# Shaping a minibinder for a large polyvalent protein-associated domain

How can a small protein settle against a surface where positive and negative charges lie among polar groups and aromatic rings? Covering the rings sheds water favorably, but burying a charge without a partner is costly. This is the problem posed by a mostly helical site on a large polyvalent protein-associated domain-containing protein from Enterococcaceae.

The target sequence, possibly one domain of that protein: MSVLDHDIKFRYQLLDRMRQDVGYCIRLIRNDKEENRKGDYTFLLNNHLWGGQEDHFKTMIDIWNSFSEEEKPEWYSLQQLNHDKAELEEISGMTLG

The starting 80-residue minibinder: MSEEEKKKFEEQKKKAEEAIEKFKEKLKKEGASEKIIEELTEDFEAELNNIKYDPDYLFEAIKGLIRATYYYYKRLKKKQ

Every structure here is computed, so each effect on binding is a prediction rather than a measurement. Each candidate carries substitutions in the binder and is compared with the working design, the best so far. A candidate replaces that design only if it ranks better.

## Lysine in place of Glu39

What does reversing this charge on the binder's second helix do? The candidate ranks worse. Glu39 has a backbone hydrogen bond with the target's Lys9, and another lysine nearby may be repelled. The model cannot place the candidate reliably, so that remains a guess.

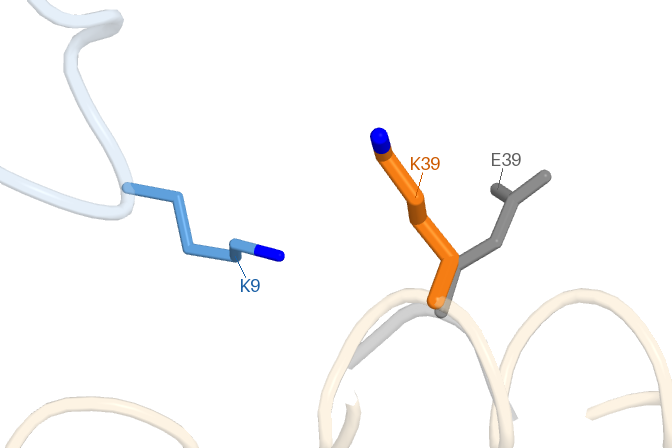
Lysine in place of Glu39 near the target's Lys9, with the old side chain gray, the new one orange and target residues blue. Dashes in these pictures mark polar contacts in a single prediction; the discussion ignores those that don't recur across predictions.

## Histidine in place of Tyr53, lysine in place of Tyr57

Can the binder exchange these tyrosines, one in a loop and one on the third helix? By the model, it becomes less likely to bind. Tyr53 hydrogen-bonds to the target's Arg17, while Tyr57 lies against the target's Gln20 and Tyr24. With no dependable pose afterward, neither substitution can be singled out.

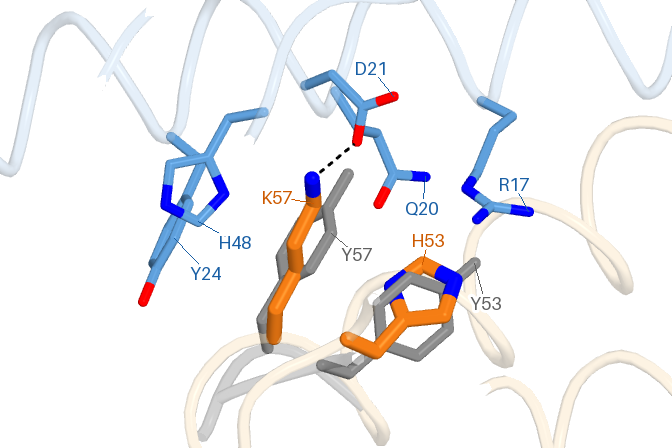
Histidine at 53 and lysine at 57, with the target's Arg17, Gln20, Asp21, Tyr24 and His48.

## Asparagine in place of Phe44, leucine in place of Asp54

What if the second helix gains a polar group and the loop a hydrophobic one? The candidate ranks far worse, and its placement is uncertain. Phe44 only grazes the target's Gln13, so it may mainly support the binder's fold. Leucine cannot reproduce a side-chain hydrogen bond such as Asp54 might offer the target's Tyr24, though either substitution could be responsible.

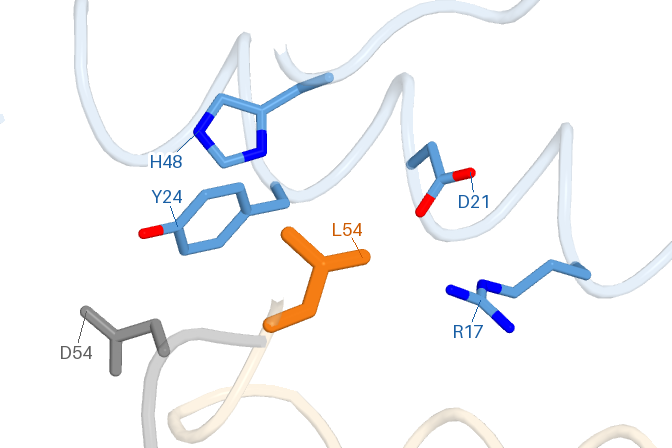
Leucine in place of Asp54, with the target's Arg17, Asp21, Tyr24 and His48.

## Asparagine in place of Asp43, valine in place of Ala61

How do an amide on the second helix and a branched side chain on the third fare? The model finds this candidate more likely to bind, and it becomes the working design. Asp43 hardly reaches the target's Gln13, whereas asparagine hydrogen-bonds to it. Ala61 only brushes the target's Gln20, whereas valine rests against its Arg17. The binder's Glu60 also gains a salt bridge to the target's Arg27. The pair seems to engage underused positions, and the credit is shared.

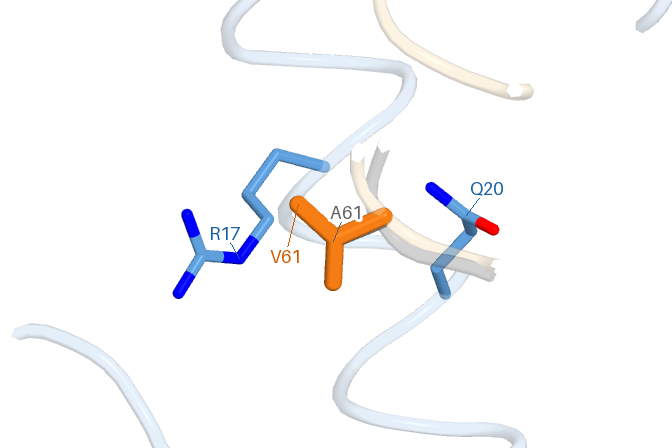
Valine in place of Ala61, with the target's Arg17 and Gln20.

## Serine in place of Tyr71

What happens when this third-helix ring shrinks to a small alcohol? The candidate ranks better, and serine is carried forward. Tyrosine spreads over the target's Tyr12 and its Pro73 to Trp75 loop, hydrogen-bonding to the backbone there. Serine still touches Tyr12 and hydrogen-bonds to Glu74 and Trp75. A compact polar group may fit this loop more comfortably, despite covering less of it.

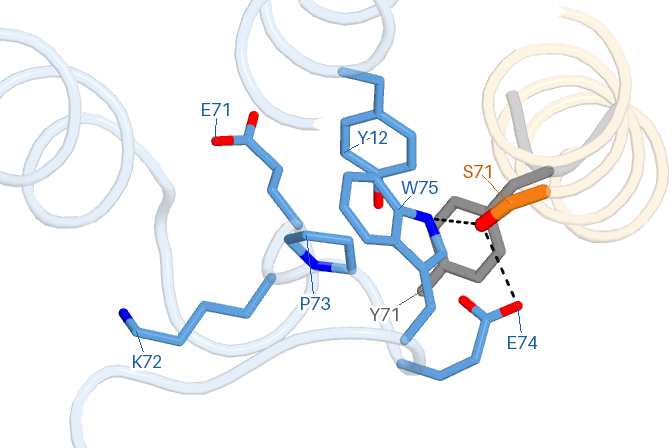
Serine in place of Tyr71, with the target's Tyr12 and Glu71 through Trp75.

## Glycine in place of Ala68

Does one methyl group on the third helix matter? Without it the candidate ranks far worse, and no trustworthy pose emerges. Ala68 nestles against the target's Asp16 and Trp75. Glycine probably leaves a gap there, and its flexibility may also loosen the helix.

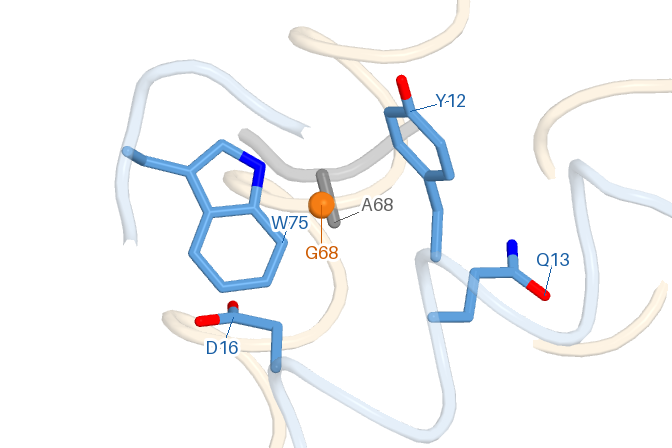
Glycine in place of Ala68, with the target's Tyr12, Gln13, Asp16 and Trp75.

## Arginine in place of both Glu39 and Glu47

How does the second helix take a double charge reversal? The ranking stays about the same. Arg39 keeps the backbone hydrogen bond with the target's Lys9, approaching its like charge, but also forms a salt bridge with the target's Asp7. Arg47 turns a salt bridge with the target's Arg17 into a meeting of positive charges. Gains and losses may cancel, and positive charge at 39 is evidently not always harmful.

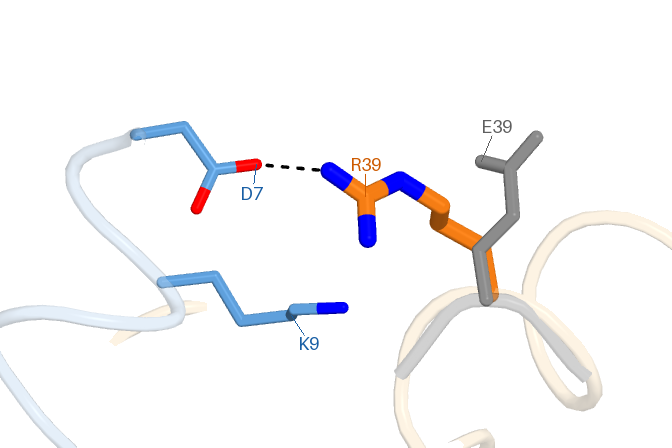
Arginine in place of Glu39, with the target's Asp7 and Lys9.

## Arginine in place of Tyr57

Can a long positive side chain stand in for this ring? By the model, binding is about as likely as before. Tyrosine touches the target's Gln20 and Tyr24 and hydrogen-bonds to its Asp21. Arginine keeps the Tyr24 contact and forms a salt bridge with Asp21. Its closeness to the target's Arg17, and the loss of the binder's Asp54 hydrogen bond to Tyr24, may offset that gain.

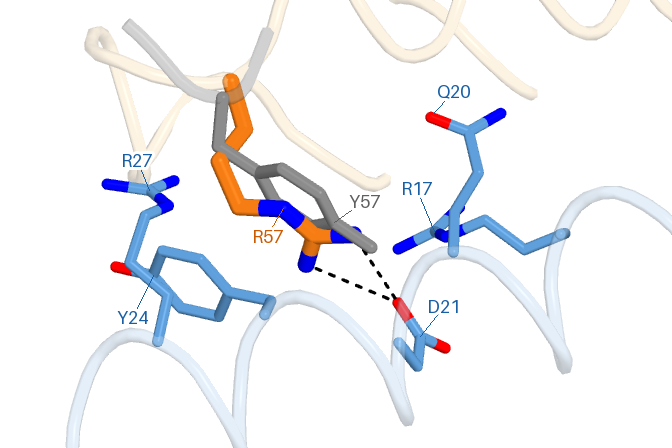
Arginine in place of Tyr57, with the target's Arg17, Gln20, Asp21, Tyr24 and Arg27.

## Lysine in place of Ser71, tyrosine in place of Arg75

What comes of this pair late in the third helix? The candidate ranks worse. Lysine touches the target's Trp75 but lacks serine's hydrogen bonds. Tyrosine meets the target's Ile8, Glu70 and Glu71, giving up arginine's hydrogen bonds to Tyr12 and the nearby backbone. Surface contact seems a poor exchange for these polar links.

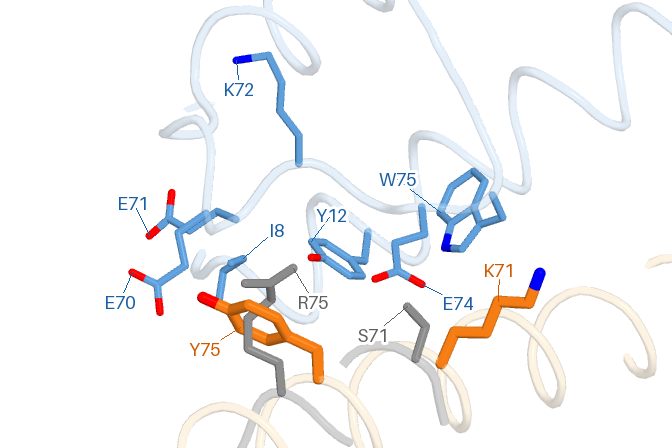
Lysine at 71 and tyrosine at 75, with target residues including Ile8, Tyr12, Glu70, Glu71 and Trp75.

## Phenylalanine in place of both Ser71 and Tyr72

Do plain aromatic rings suit these neighboring positions? The model rates the candidate less likely to bind. Phe72 keeps tyrosine's contacts with the target's Ile8, Lys9 and Tyr12. Phe71 covers the target's Lys72 through Trp75 but loses serine's hydrogen bonds. Position 71 is therefore the likelier cause, though it is not isolated here.

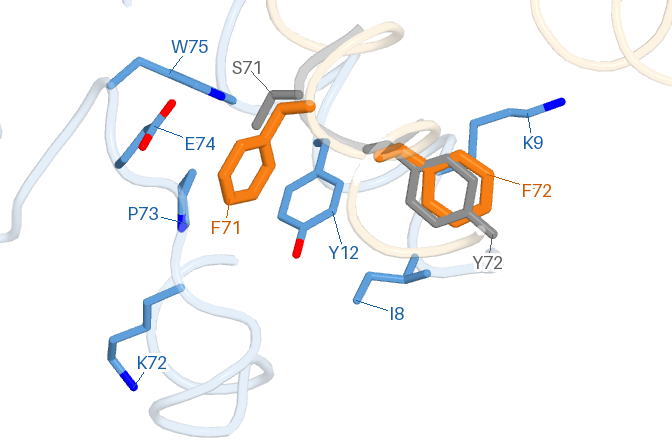
Phenylalanine at 71 and 72, with the target's Ile8, Lys9, Tyr12 and Lys72 through Trp75.

## Lysine in place of Asp54

What follows a charge reversal in the binder's loop? The candidate ranks about level. Lysine still touches the target's Tyr24, but its hydrogen bond goes to the target's His48 instead, and it nears the positive Arg17. One polar partner apparently compensates for another.

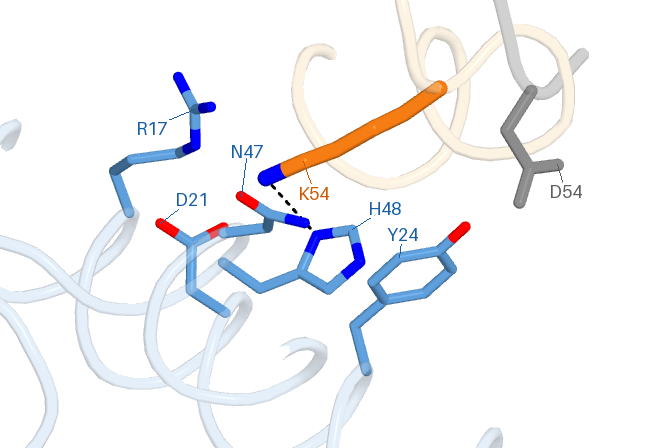
Lysine in place of Asp54, with the target's Arg17, Asp21, Tyr24, Asn47 and His48.

## Histidine in place of Tyr57, arginine in place of Glu60

How do a smaller ring and a reversed charge fare early in the third helix? The candidate ranks better, and both enter the working design. Histidine preserves contact with the target's Gln20 and Tyr24 and a hydrogen bond to its Asp21. Arg60 lies against the target's Arg27, replacing a salt bridge with like charges, which hardly explains a gain. The binder's Asn50 and Ile51 newly engage the target's Arg17, so a shift in overall fit may be responsible.

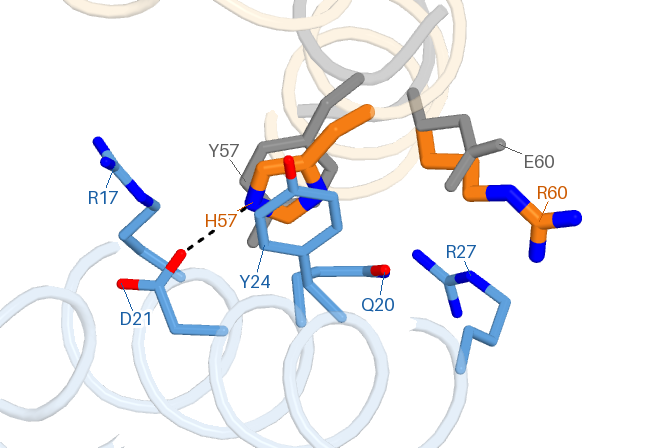
Histidine at 57 and arginine at 60, with the target's Arg17, Gln20, Asp21, Tyr24 and Arg27.

## Valine in place of Gly64, lysine in place of Arg67

What do added bulk and a different positive group do midway along the third helix? By the model, the candidate is far less likely to bind, and it finds no convincing position. Gly64 skims the target's Asp16 and Gln20, where valine may lack room. Arg67 forms a salt bridge with Asp16 and leans on the target's Trp75, a combination that lysine, without arginine's flat tip, may not match.

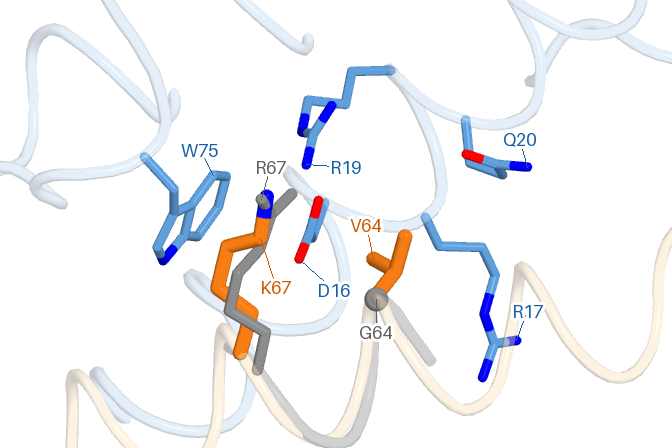
Valine at 64 and lysine at 67, with the target's Asp16, Arg17, Arg19, Gln20 and Trp75.

## Tyrosine in place of His57, isoleucine in place of Ala68

What if both of these side chains grow? The candidate ranks worse. Tyrosine makes much the same contacts as histidine, and isoleucine adds the target's Gln13 to alanine's neighbors. Elsewhere the binder's Arg75 gains contacts, but its Asn50, Tyr53 and Ser71 lose some. Extra bulk at either position may nudge the binder out of register.

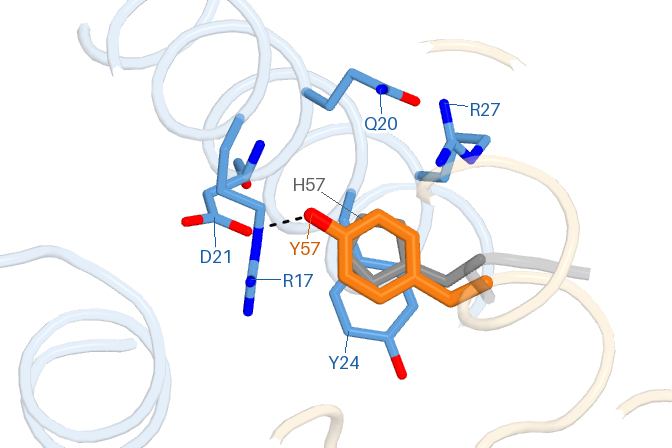
Tyrosine in place of His57, with the target's Arg17, Gln20, Asp21, Tyr24 and Arg27.

## Lysine in place of Arg75

Does the kind of positive side chain matter here? The ranking is essentially unchanged. In this working design arginine simply touches the target's Glu71, and lysine touches its Tyr12 instead. The position seems to accept either.

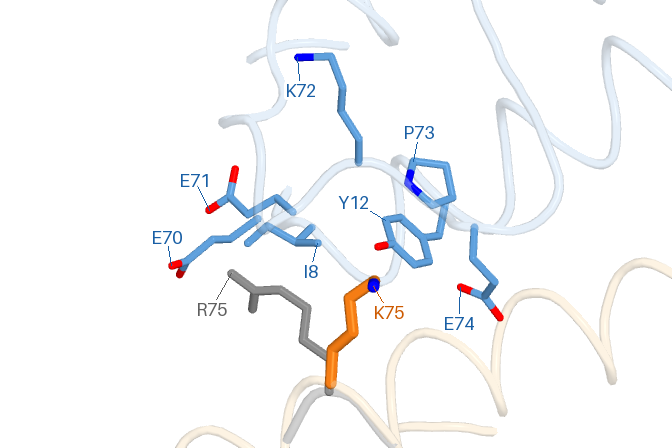
Lysine in place of Arg75, with the target's Ile8, Tyr12 and Glu70 through Glu74.

## Tyrosine in place of Ala68, alanine in place of Arg75

What happens when one third-helix side chain grows and another shrinks? The candidate ranks far worse, with no credible pose. Ala68 sits among the target's Tyr12, Asp16 and Trp75, probably too tight a space for a ring. Losing Arg75's contact with the target's Glu71 may contribute.

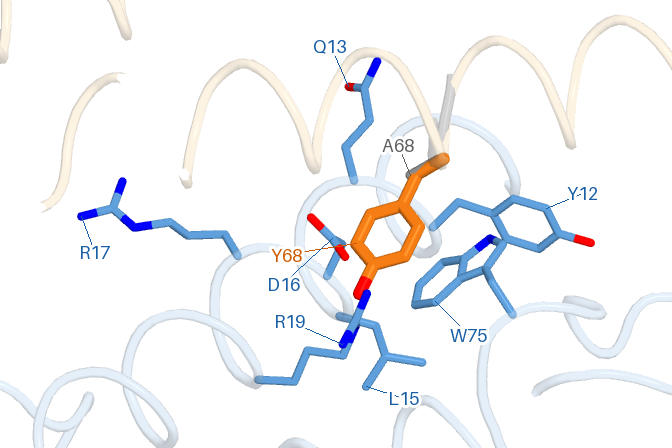
Tyrosine in place of Ala68, laid onto the earlier design's pose, with target residues including Tyr12, Asp16 and Trp75.

## Arginine in place of Leu40, isoleucine in place of Arg67

Can the second helix gain a charge while the third loses one? The model finds binding far less likely and cannot settle on a placement. Isoleucine cannot keep Arg67's salt bridge to the target's Asp16. Leu40 has a backbone hydrogen bond with the target's Gln13, and arginine there might also disturb the binder's own packing.

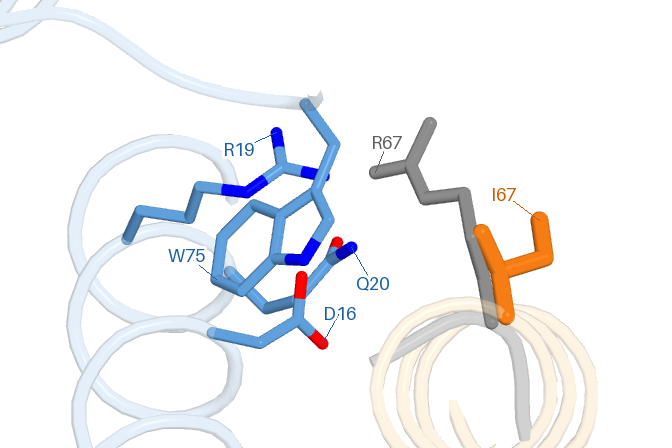
Isoleucine in place of Arg67, laid onto the earlier design's pose, with the target's Asp16, Arg19, Gln20 and Trp75.

## Aspartate in place of Glu42, glutamine in place of Thr69

How much does length matter when charge and polarity are kept? This candidate ranks far worse, and its pose is unresolved. Glu42, on the second helix, forms a salt bridge with the target's Lys9, which aspartate may not reach. Thr69, on the third, hydrogen-bonds to the target's Gln13, where glutamine may be too long.

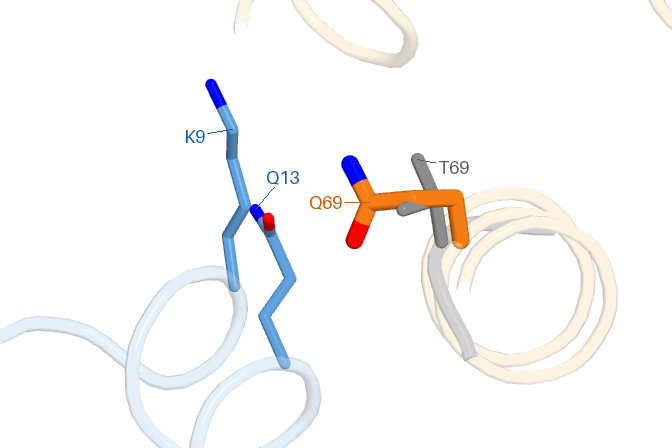
Glutamine in place of Thr69, with the target's Lys9 and Gln13.

## What this target wants from a binder

The best design overall carries Asn43, His57, Arg60, Val61 and Ser71. It ranks far better than the start, and its predicted interface is confident.

Its sequence: MSEEEKKKFEEQKKKAEEAIEKFKEKLKKEGASEKIIEELTENFEAELNNIKYDPDHLFRVIKGLIRATYSYYKRLKKKQ

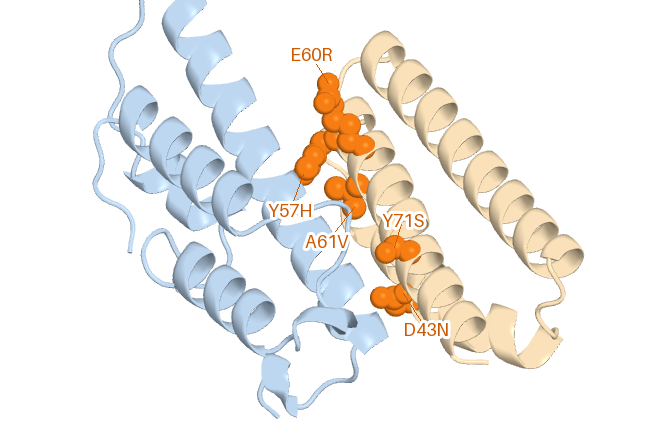
The final complex, with the target pale blue, the binder pale orange and side chains that differ from the start as orange spheres.

The predictions favor a closely fitted third helix. Alanine at 68 suits the space among the target's Tyr12, Asp16 and Trp75, and serine at 71 offers hydrogen bonds to the adjacent loop. These are the positions where single substitutions give the clearest evidence. Nearby, the favored design keeps glycine at 64, Arg67 paired with the target's Asp16, and an aromatic ring at 72 against the target's Ile8, Lys9 and Tyr12.

Farther along the site, the model favors polar partners of suitable reach: Glu42 for the target's Lys9, Asn43 and Thr69 for its Gln13, and His57 for its Asp21, with Val61 against its Arg17. Binder positions 54, 57 and 75 tolerate some alternatives.

The predictions argue against glycine at 68. Less certainly, since the evidence comes from paired substitutions, they also argue against bulk at 64, 68 or 71, replacing Arg67, and altering side-chain length at 42 and 69. Neither broader contact nor charge matching alone reliably improves the ranking.